Substitutions in a minibinder directed at a Bacillaceae amidase

The target is an N-acetylmuramoyl-L-alanine amidase from Bacillaceae.

Target sequence: MTKIFIDPGHGGTDPGAVGNGMQEKNLTLQISSRIRDILLNEYEGISVLMSRTGDQTTSLSQRTDAANNWGADFYLSIHVNAGGGTGYEDYIYPGLGAPTTTYQNLIHEEVLKQVDYRDRGKKQANLHVLRESNMPAVLTENGFIDNTSDAEKLKQSSFIEQIARGHINGLVRSFGLVRKNPAGPLYRVQIGAFTVGSNADQLAAQAEEKGFDAYISYRDGYYKVQIGAFATRENADQLAGQAIEAGFEAIVIQE

Starting minibinder sequence: MAENYKIVFPEEDGSEYLDVPSEVDGSKYRILINWLGENAYAVELFKKHRGRWRQVIPPIYNMPYEEAKKYIEELIEMVLKGEIKTNF

Here is the predicted structure of the unmutated complex.
């Protein structure tokens, strides 16, 4: 289960930036809600928590505490810019490497594929939500509310959808998200799944005695015992057949 | 030092791995590198717990070679220094 925390900037008594008849708090909630809805409706194995789901005042500490206490795998902060510029930019906390830089790169690339915005670059800044979150975090600035051209785009629900799709595509590549109809990046050969970890240990030991590499991951309340992962279904099917010949149950899943 | 470890990437469908012991407590870790296609990899980290490889860091997908190499070097350093968080 991939846990994504989505943080629509501002809200309630804090409108954020204001311009061209719009308030940032409403745009960030629109974008964030679309990202959440697409993730939950179209992808399996994902859980989403938002810092707010309405027009509520939420402090910076409340946002980071919520993500940290929930144990999010990723923190996505959604903003809209102001101050006389134009285009898209994003931020991570200064001095980080992978995986945070990889996630920023993928989100950056995929958002700009979807939206007709000037590329203002991938940046770093000491921002509270990036500093105080306990997981990789990216903050996106999705156009300038005080720029007439950017603002006209932001007024269109179709453009909000494009922004959301860019973020989704970045998250799909970052975490290998599986569509509800299977199209995931890896085909895994699974020989068992248990609620009790020692049972998974025993099966993994039996697989290793037969010459298979065995790996245990915990997901969705189960310890899953897997012996291989492939980009092609055919290669996974071949290994599954070998496991069956060796006396194991085996299935091929996309994760 | 990560420079003392040979990182071998899969050149076709399948996986390669690298085993690294912690210099702090001797715990064994495995960095698993999965091929996803040209210039695309998935990297996972396992720790040996009660003789079995238990996942510690889930896969990061679609990393280009240079980013994956840098990330693996960072993982090696973290493993050596005992900086990997585990629940076990």
């Amino acid at each position: 289960m991939t846990k994504i925390f989505i943080d629509p900037g501002h809200g309630g008594t804090d409108p954020g930036a204001v311009g061209n008849g719009m308030q940032e708090k409403n745009l960030t909630l629109q974008i964030s809600s679309r990202i959440r809805d697409i993730l939950l409706n179209e992808y399996e194995g994902i859980s989403v928590l938002m810092s707010r789901t309405g027009d509520q005042t939420t402090s910076l500490s409340q946002r980071t505490d919520a993500a940290n206490n929930w144990g999010a795998d990723f923190y996505l902060s959604i903003h809209v810019n102001a101050g006389g510029g134009t285009g898209y930019e994003d931020y991570i906390y200064p001095g980080l490497g992978a995986p945070t830089t990889t996630y920023q790169n993928l989100i950056h690339e995929e958002v700009l594929k979807q939206v007709d915005y000037r590329d203002r670059g991938k940046k770093q800044a000491n921002l509270h939500v990036l500093r105080e979150s306990n997981m990789p975090a990216v903050l996106t600035e999705n156009g300038f509310i005080d720029n007439t051209s950017d603002a006209e785009k932001l007024k269109q629900s179709s453009f909000i959808e494009q922004i959301a799709r860019g973020h989704i595509n970045g998250l799909v590549r970052s975490f290998g998200l599986v569509r509800k109809n299977p199209a995931g990046p890896l085909y895994r050969v699974q020989i068992g799944a248990f609620t009790v970890g020692s049972n998974a240990d025993q099966l993994a030991a039996q697989a290793e005695e037969k010459g298979f590499d065995a790996y245990i991951s915990y997901r969705d309340g189960y310890y899953k015992v897997q012996i291989g992962a492939f980009a092609t279904r055919e290669n996974a099917d071949q290994l599954a057949g070998q496991a069956i010949e060796a006396g194991f149950e085996a299935i091929v899943i996309q994760e | 030092m990560a420079e003392n470890y040979k990182i071998v990437f899969p050149e076709e469908d399948g996986s390669e791995y690298l085993d690294v012991p912690s210099e702090v407590d001797g715990s064994k870790y495995r960095i698993l590198i999965n091929w996803l296609g040209e210039n695309a990899y998935a990297v996972e980290l396992f720790k040996k717990h009660r003789g079995r490889w238990r996942q510690v860091i889930p896969p990061i997908y679609n990393m280009p070679y240079e980013e994956a190499k840098k990330y693996i070097e960072e993982l090696i350093e973290m493993v050596l220094k005992g900086e990997i968080k585990t629940n076990f």

All structures and outcomes described here are computed predictions of the interface, and none has been checked by experiment.

The first step, R54Y in strand 4 of the binder, is predicted to be helpful. Arg54 forms a salt bridge with target Asp201 and rests against target Ile216. Tyr54 keeps the Ile216 contact, hydrogen-bonds to Asp201 while lying against it, and also reaches target Tyr223. Binder Arg50 meanwhile forms its own salt bridge with Asp201, so the ring appears to add contact surface without leaving that charge unpaired. This variant becomes the working design.

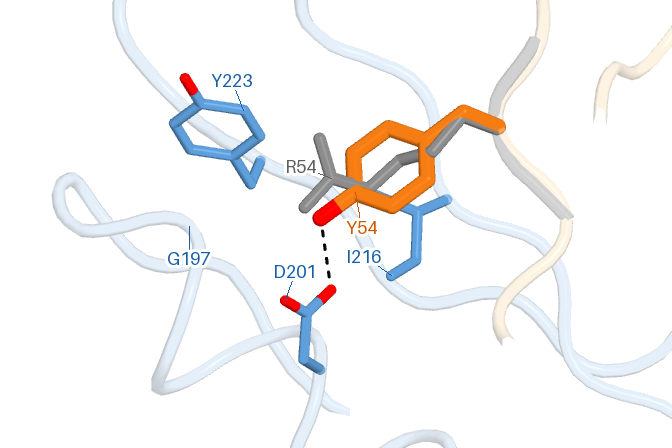
R54Y with target Gly197, Asp201, Ile216 and Tyr223, with the old side chain in gray, the new one in orange and target residues in blue. Dashes in these pictures mark polar contacts in a single prediction; the discussion ignores those that don't recur across predictions.

Y54T, at the same position, is predicted to destabilize the complex severely. Threonine only grazes target Ile216 and loses the tyrosine's contacts with target Asp201 and Tyr223, probably because it is too short to reach them. The binder also moves, and its Arg52 trades a salt bridge with target Glu208 for a hydrogen bond to the Asp201 backbone. Tyr54 stays.

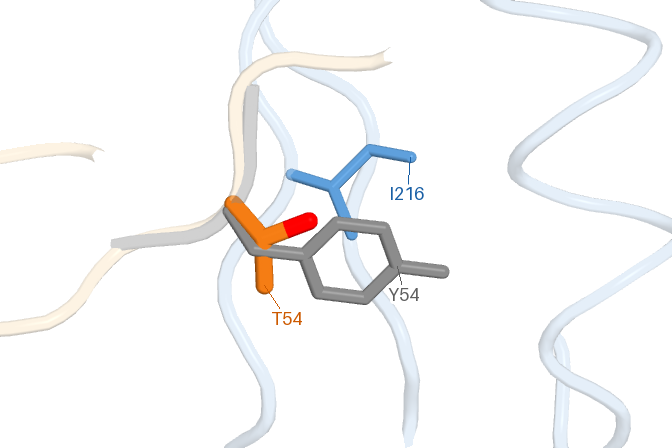
Y54T beside target Ile216.

With D13E and I57V together, predicted affinity is much lower. Binder Asp13, in a loop, sits against target Phe230 and Ala231 and hydrogen-bonds to the backbone of target Ala231 and Thr232 and to the Thr232 and Asn235 side chains. Glu13 preserves these interactions and also leans on Asn235. Binder position 57, in strand 4, has no lasting target contact with either side chain, and binder Tyr61 gains a hydrogen bond to target Arg188. The contacts do not explain the loss, and both substitutions are dropped.

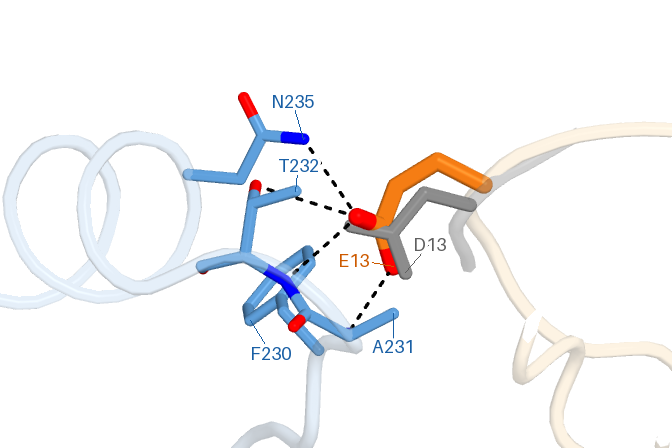
D13E among target Phe230, Ala231, Thr232 and Asn235.

E44I, in strand 3, is predicted to be very harmful. Binder Glu44 forms a salt bridge with target Arg188, whereas isoleucine hardly meets that residue. Placing a hydrocarbon where the arginine had a negative partner is the likely cost. The binder settles differently and its Tyr61 again hydrogen-bonds to Arg188, but this does not make up the difference. Glu44 is retained.

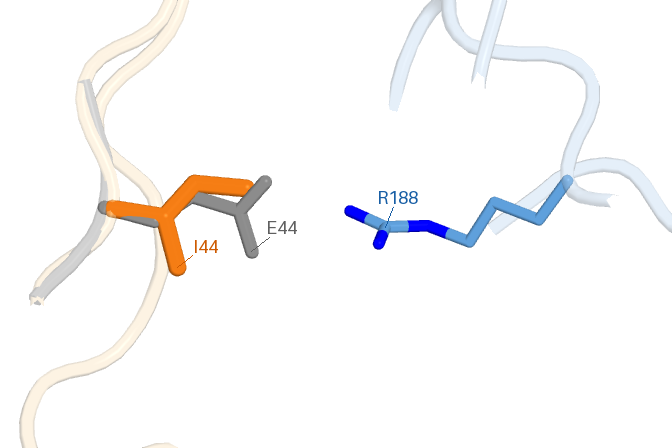
E44I next to target Arg188.

The next step combines Y61L with E83R and leaves predicted affinity about the same. In strand 5, binder Tyr61 touches target Leu186 and hydrogen-bonds to the backbone of target Glu255. Leu61, which has no hydroxyl, lies against target Pro185 instead. In a loop of the repositioned binder, Arg83 reaches target Glu152 and Lys153, where Glu83 had no consistent partner. The effects may cancel or may each be small, and neither substitution is kept.

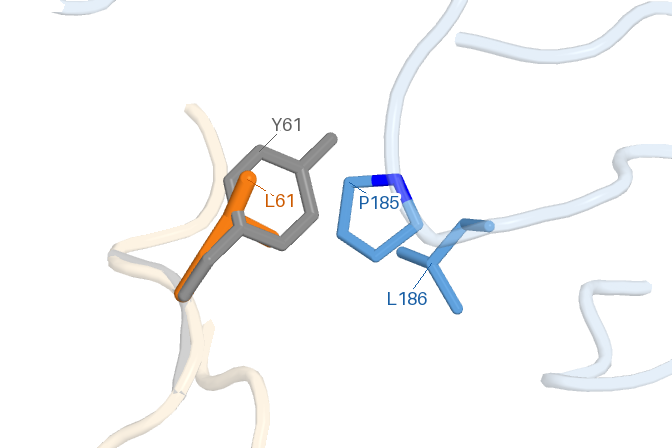
Y61L with target Pro185 and Leu186.

Pairing D13E with K85N is predicted to destabilize the complex. Binder Glu13 again reproduces the aspartate's hydrogen bonds to target Ala231, Thr232 and Asn235, though the binder is displaced, and its loop position 85 makes no regular contact before or after. D13E is common to this step and the one with I57V, which suggests that the longer side chain fits this site less well, but it is never tested alone. The working design keeps Asp13 and Lys85.

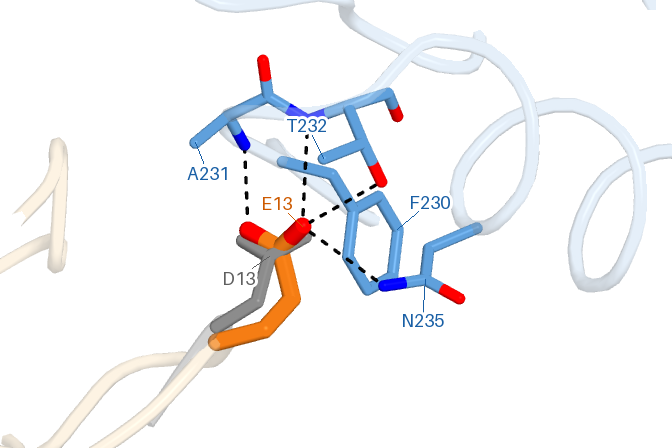
D13E with target Phe230, Ala231, Thr232 and Asn235, the earlier binder superimposed on the new model.

Predicted affinity is higher with L36Q, in strand 2. Both leucine and glutamine lie against target Leu186, but the binder adjusts its placement and its Tyr61 gains a hydrogen bond to target Arg188. A polar amide may suit this position better while preserving the Leu186 contact. The Tyr61 bond could contribute, although it also appears in variants that fare badly. Gln36 joins the working design.

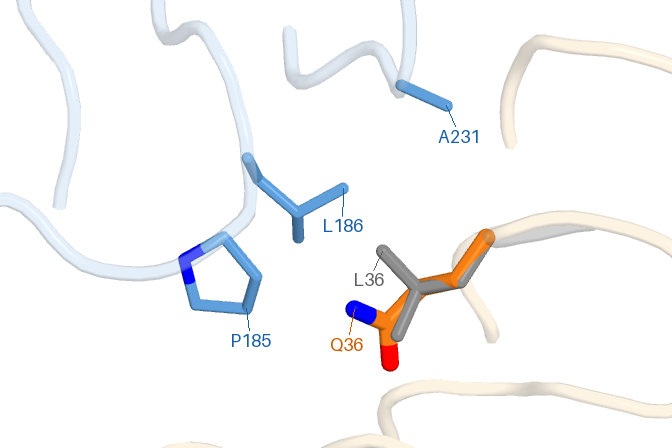
L36Q near target Pro185, Leu186 and Ala231.

R52H and F88L, made together, are predicted to stabilize the complex. Binder Arg52, in strand 4, stretches over target Asp201, Ala204, Ala205 and Ile216 and forms a salt bridge with target Glu208. With the binder reseated, His52 gives up Ile216 but still covers the helical residues, hydrogen-bonding to Glu208 and to the Asp201 backbone. A compact polar ring plausibly suits the shallow surface left by the alanines. Binder position 88, at the C terminus, has no persistent target contact either way, yet the benefit cannot be assigned to one substitution. Both are carried forward.

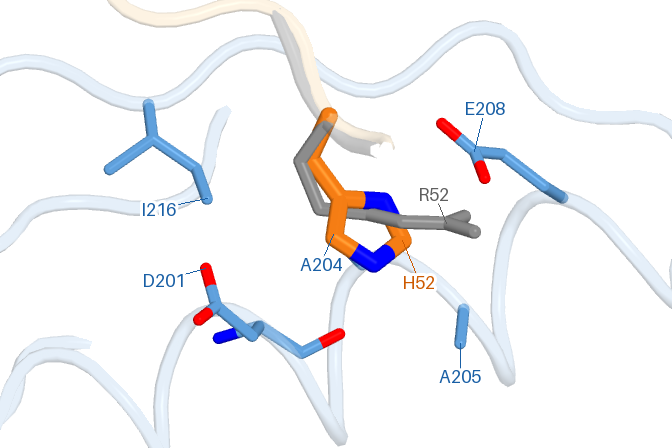
R52H against target Asp201, Ala204, Ala205, Glu208 and Ile216.

The combination of R50Q and E67V is predicted to be harmful. Binder Arg50, in a loop, forms a salt bridge with target Asp201, which the neutral glutamine merely brushes. In helix 1, binder Glu67 has a marginal contact with target Ser47 that valine lacks, and the binder's placement changes. The lost charge pair is the likelier cause, though the substitutions are not tested separately. Neither is adopted.

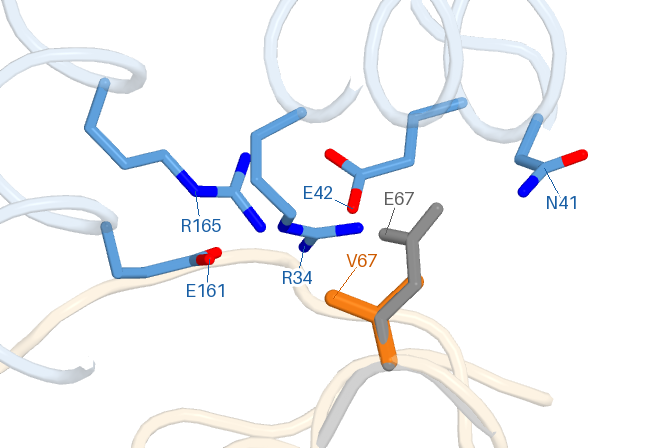
E67V with target Arg34, Asn41, Glu42, Glu161 and Arg165.

Y17E, in strand 1, is predicted to be harmless but brings no gain. Binder Tyr17 only skims target Asp213 and Tyr215. Glu17 puts a negative charge near Asp213, and as the binder moves, its Tyr54 no longer rests against target Asp201. Neither change has an evident net cost, perhaps because position 17 lies at the margin of the interface. Tyr17 remains.

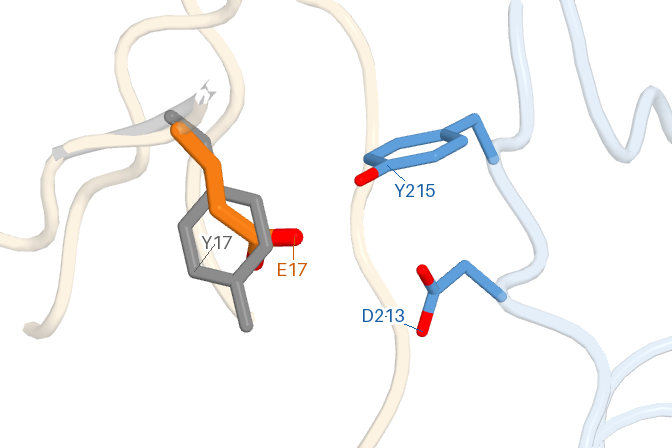
Y17E near target Asp213 and Tyr215.

Predicted affinity is essentially unchanged by I60V with E67D. Binder Ile60, in strand 5, has faint contacts with target Asp37 and Asn41, as binder Glu67 does with target Ser47. The shorter replacements lose these contacts and the binder shifts, suggesting that they contribute little. The working design stays as it is.

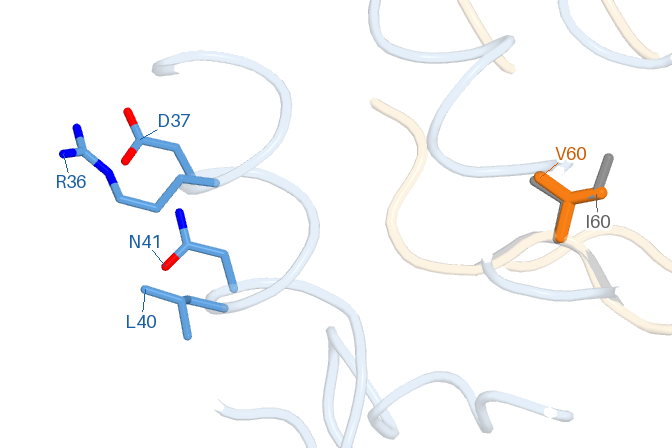
I60V with target Arg36, Asp37, Leu40 and Asn41.

R30Y, in strand 2, lowers predicted affinity. Binder Arg30 both lies along target Tyr215 and hydrogen-bonds to it, whereas Tyr30 makes only a glancing contact. The binder moves, and its Tyr54 loses its close fit against target Asp201. A flexible arginine can apparently meet Tyr215 in a way that a rigid ring cannot, and Arg30 is kept.

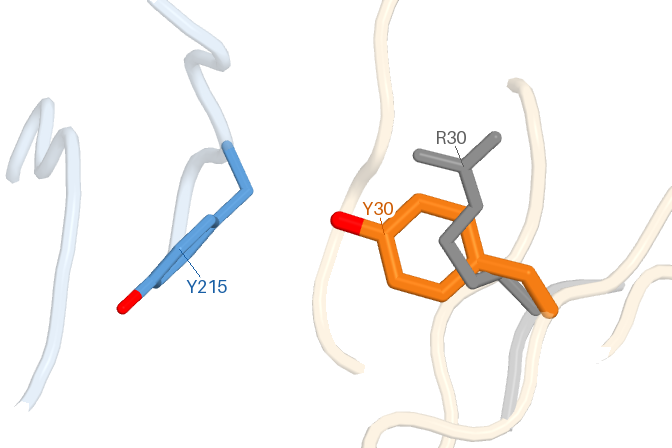
R30Y beside target Tyr215.

The loop substitution P64I is predicted to be neutral. Neither proline nor isoleucine engages the target consistently, which fits the outcome. The binder's placement changes and its Tyr61 lifts off target Pro185 with no apparent penalty. The substitution is not retained.

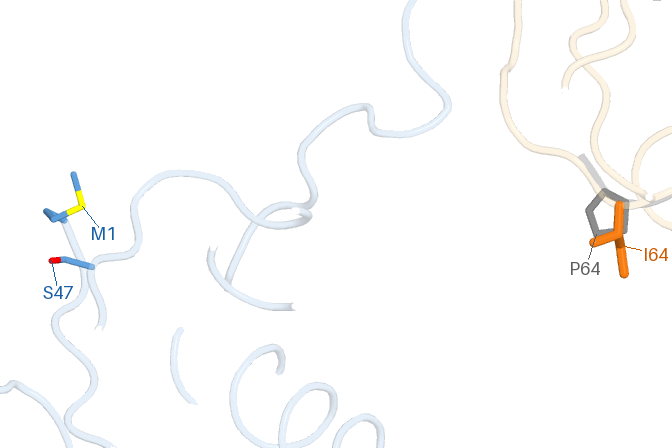
P64I with target Met1 and Ser47.

Shortening the amide side chain by Q36N makes little difference to predicted affinity. Binder Asn36 still touches target Leu186 and, with the binder repositioned, adds a hydrogen bond to the backbone of target Gly184. Either amide seems to serve here, and an added hydrogen bond need not improve a design. Gln36 stays.

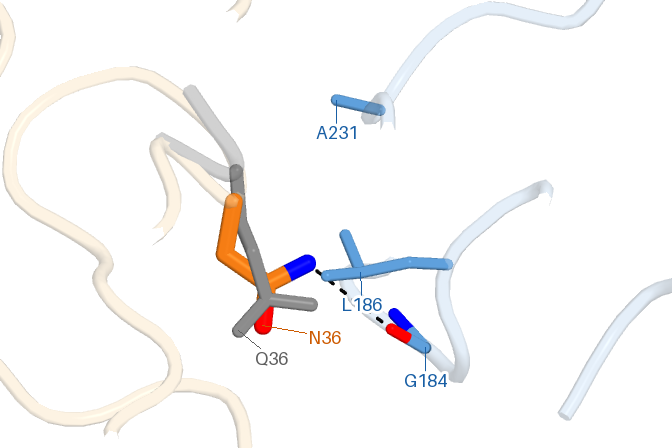
Q36N near target Gly184, Leu186 and Ala231.

Together, D13R and F46G are predicted to destabilize the complex greatly. Binder Arg13 loses the aspartate's whole hydrogen-bond network and only skirts target Thr232, Glu234 and Asn235. In strand 3, glycine removes the Phe46 ring that lay against target Tyr215. The interface rearranges: binder Glu44 and Gln55 move onto Tyr215, binder Arg30 lets go of it, and binder Tyr54 no longer presses on target Asp201. Replacing a hydrogen-bond acceptor with a bulky donor and removing an aromatic contact could each be costly, and their shares are unknown. Both substitutions are discarded.

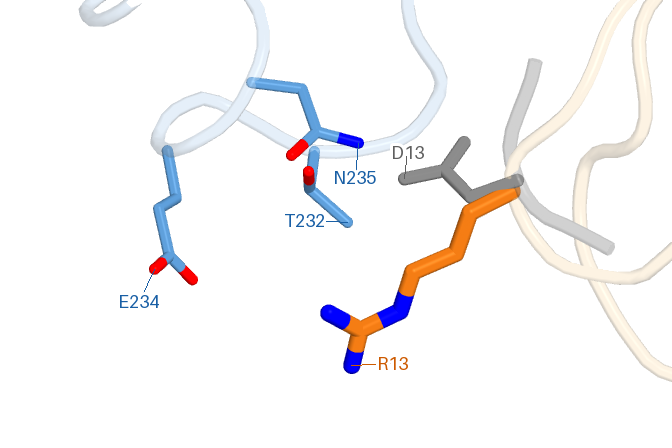
D13R with target Thr232, Glu234 and Asn235.

Y54R restores the starting residue, and predicted affinity is lower. Binder Arg54 regains its salt bridge with target Asp201 and touches target Ile216, but the contact with target Tyr223 disappears. The binder moves and its Arg50 loses its own bridge to Asp201. This mirrors the first step and supports the inference that the site prefers a ring at position 54, with the charge supplied from position 50. Tyr54 is retained.

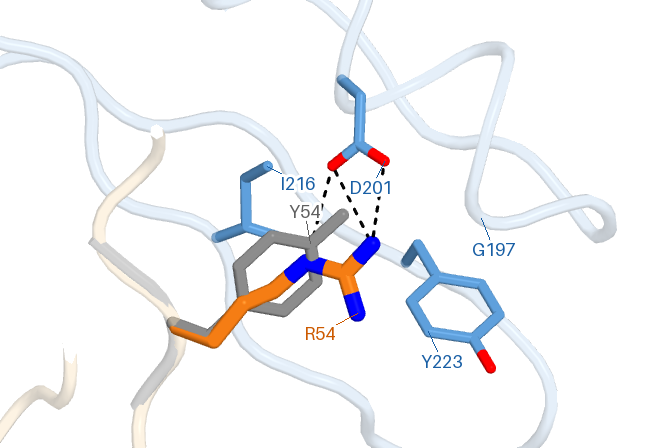
Y54R with target Gly197, Asp201, Ile216 and Tyr223.

The best design overall carries L36Q, R52H, R54Y and F88L. Its predicted affinity is much higher than that of the starting minibinder, and its interface is modelled with confidence.

Final minibinder sequence: MAENYKIVFPEEDGSEYLDVPSEVDGSKYRILINWQGENAYAVELFKKHRGHWYQVIPPIYNMPYEEAKKYIEELIEMVLKGEIKTNL

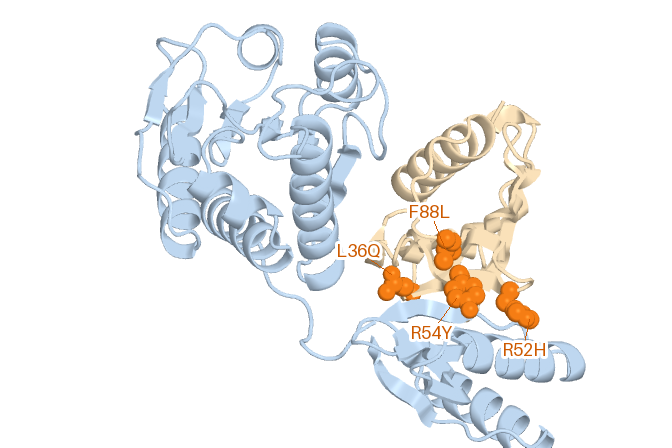
The whole final complex, with the target in pale blue, the binder in pale orange and side chains that differ from the start as orange spheres.

The predictions favor a binder whose strand 4 pairs with the target's strand, through backbone hydrogen bonds from binder Trp53 and Gln55 to target Ile216. Alongside this pairing, they favor tyrosine at binder position 54, spanning target Asp201, Ile216 and Tyr223, and probably a positive residue at position 50 to pair with Asp201. Histidine at binder position 52 appears to suit the target helix, although it is tested only together with F88L.

Elsewhere, the models favor an acidic residue at binder position 44, opposite target Arg188, and arginine at position 30 against target Tyr215, which binder Leu32, Phe46 and Trp53 also contact. Either glutamine or asparagine serves at binder position 36, beside target Leu186. The short carboxylate of binder Asp13 appears best matched to the target segment from Phe230 to Asn235, on the evidence of paired substitutions only.

The predictions disfavor threonine or arginine at binder position 54, isoleucine at 44 and tyrosine at 30. With less certainty, they also argue against lengthening Asp13 or reversing its charge, removing the Phe46 ring and neutralizing Arg50. The substitutions tried at peripheral binder positions 17, 60 and 64 offer no predicted gain.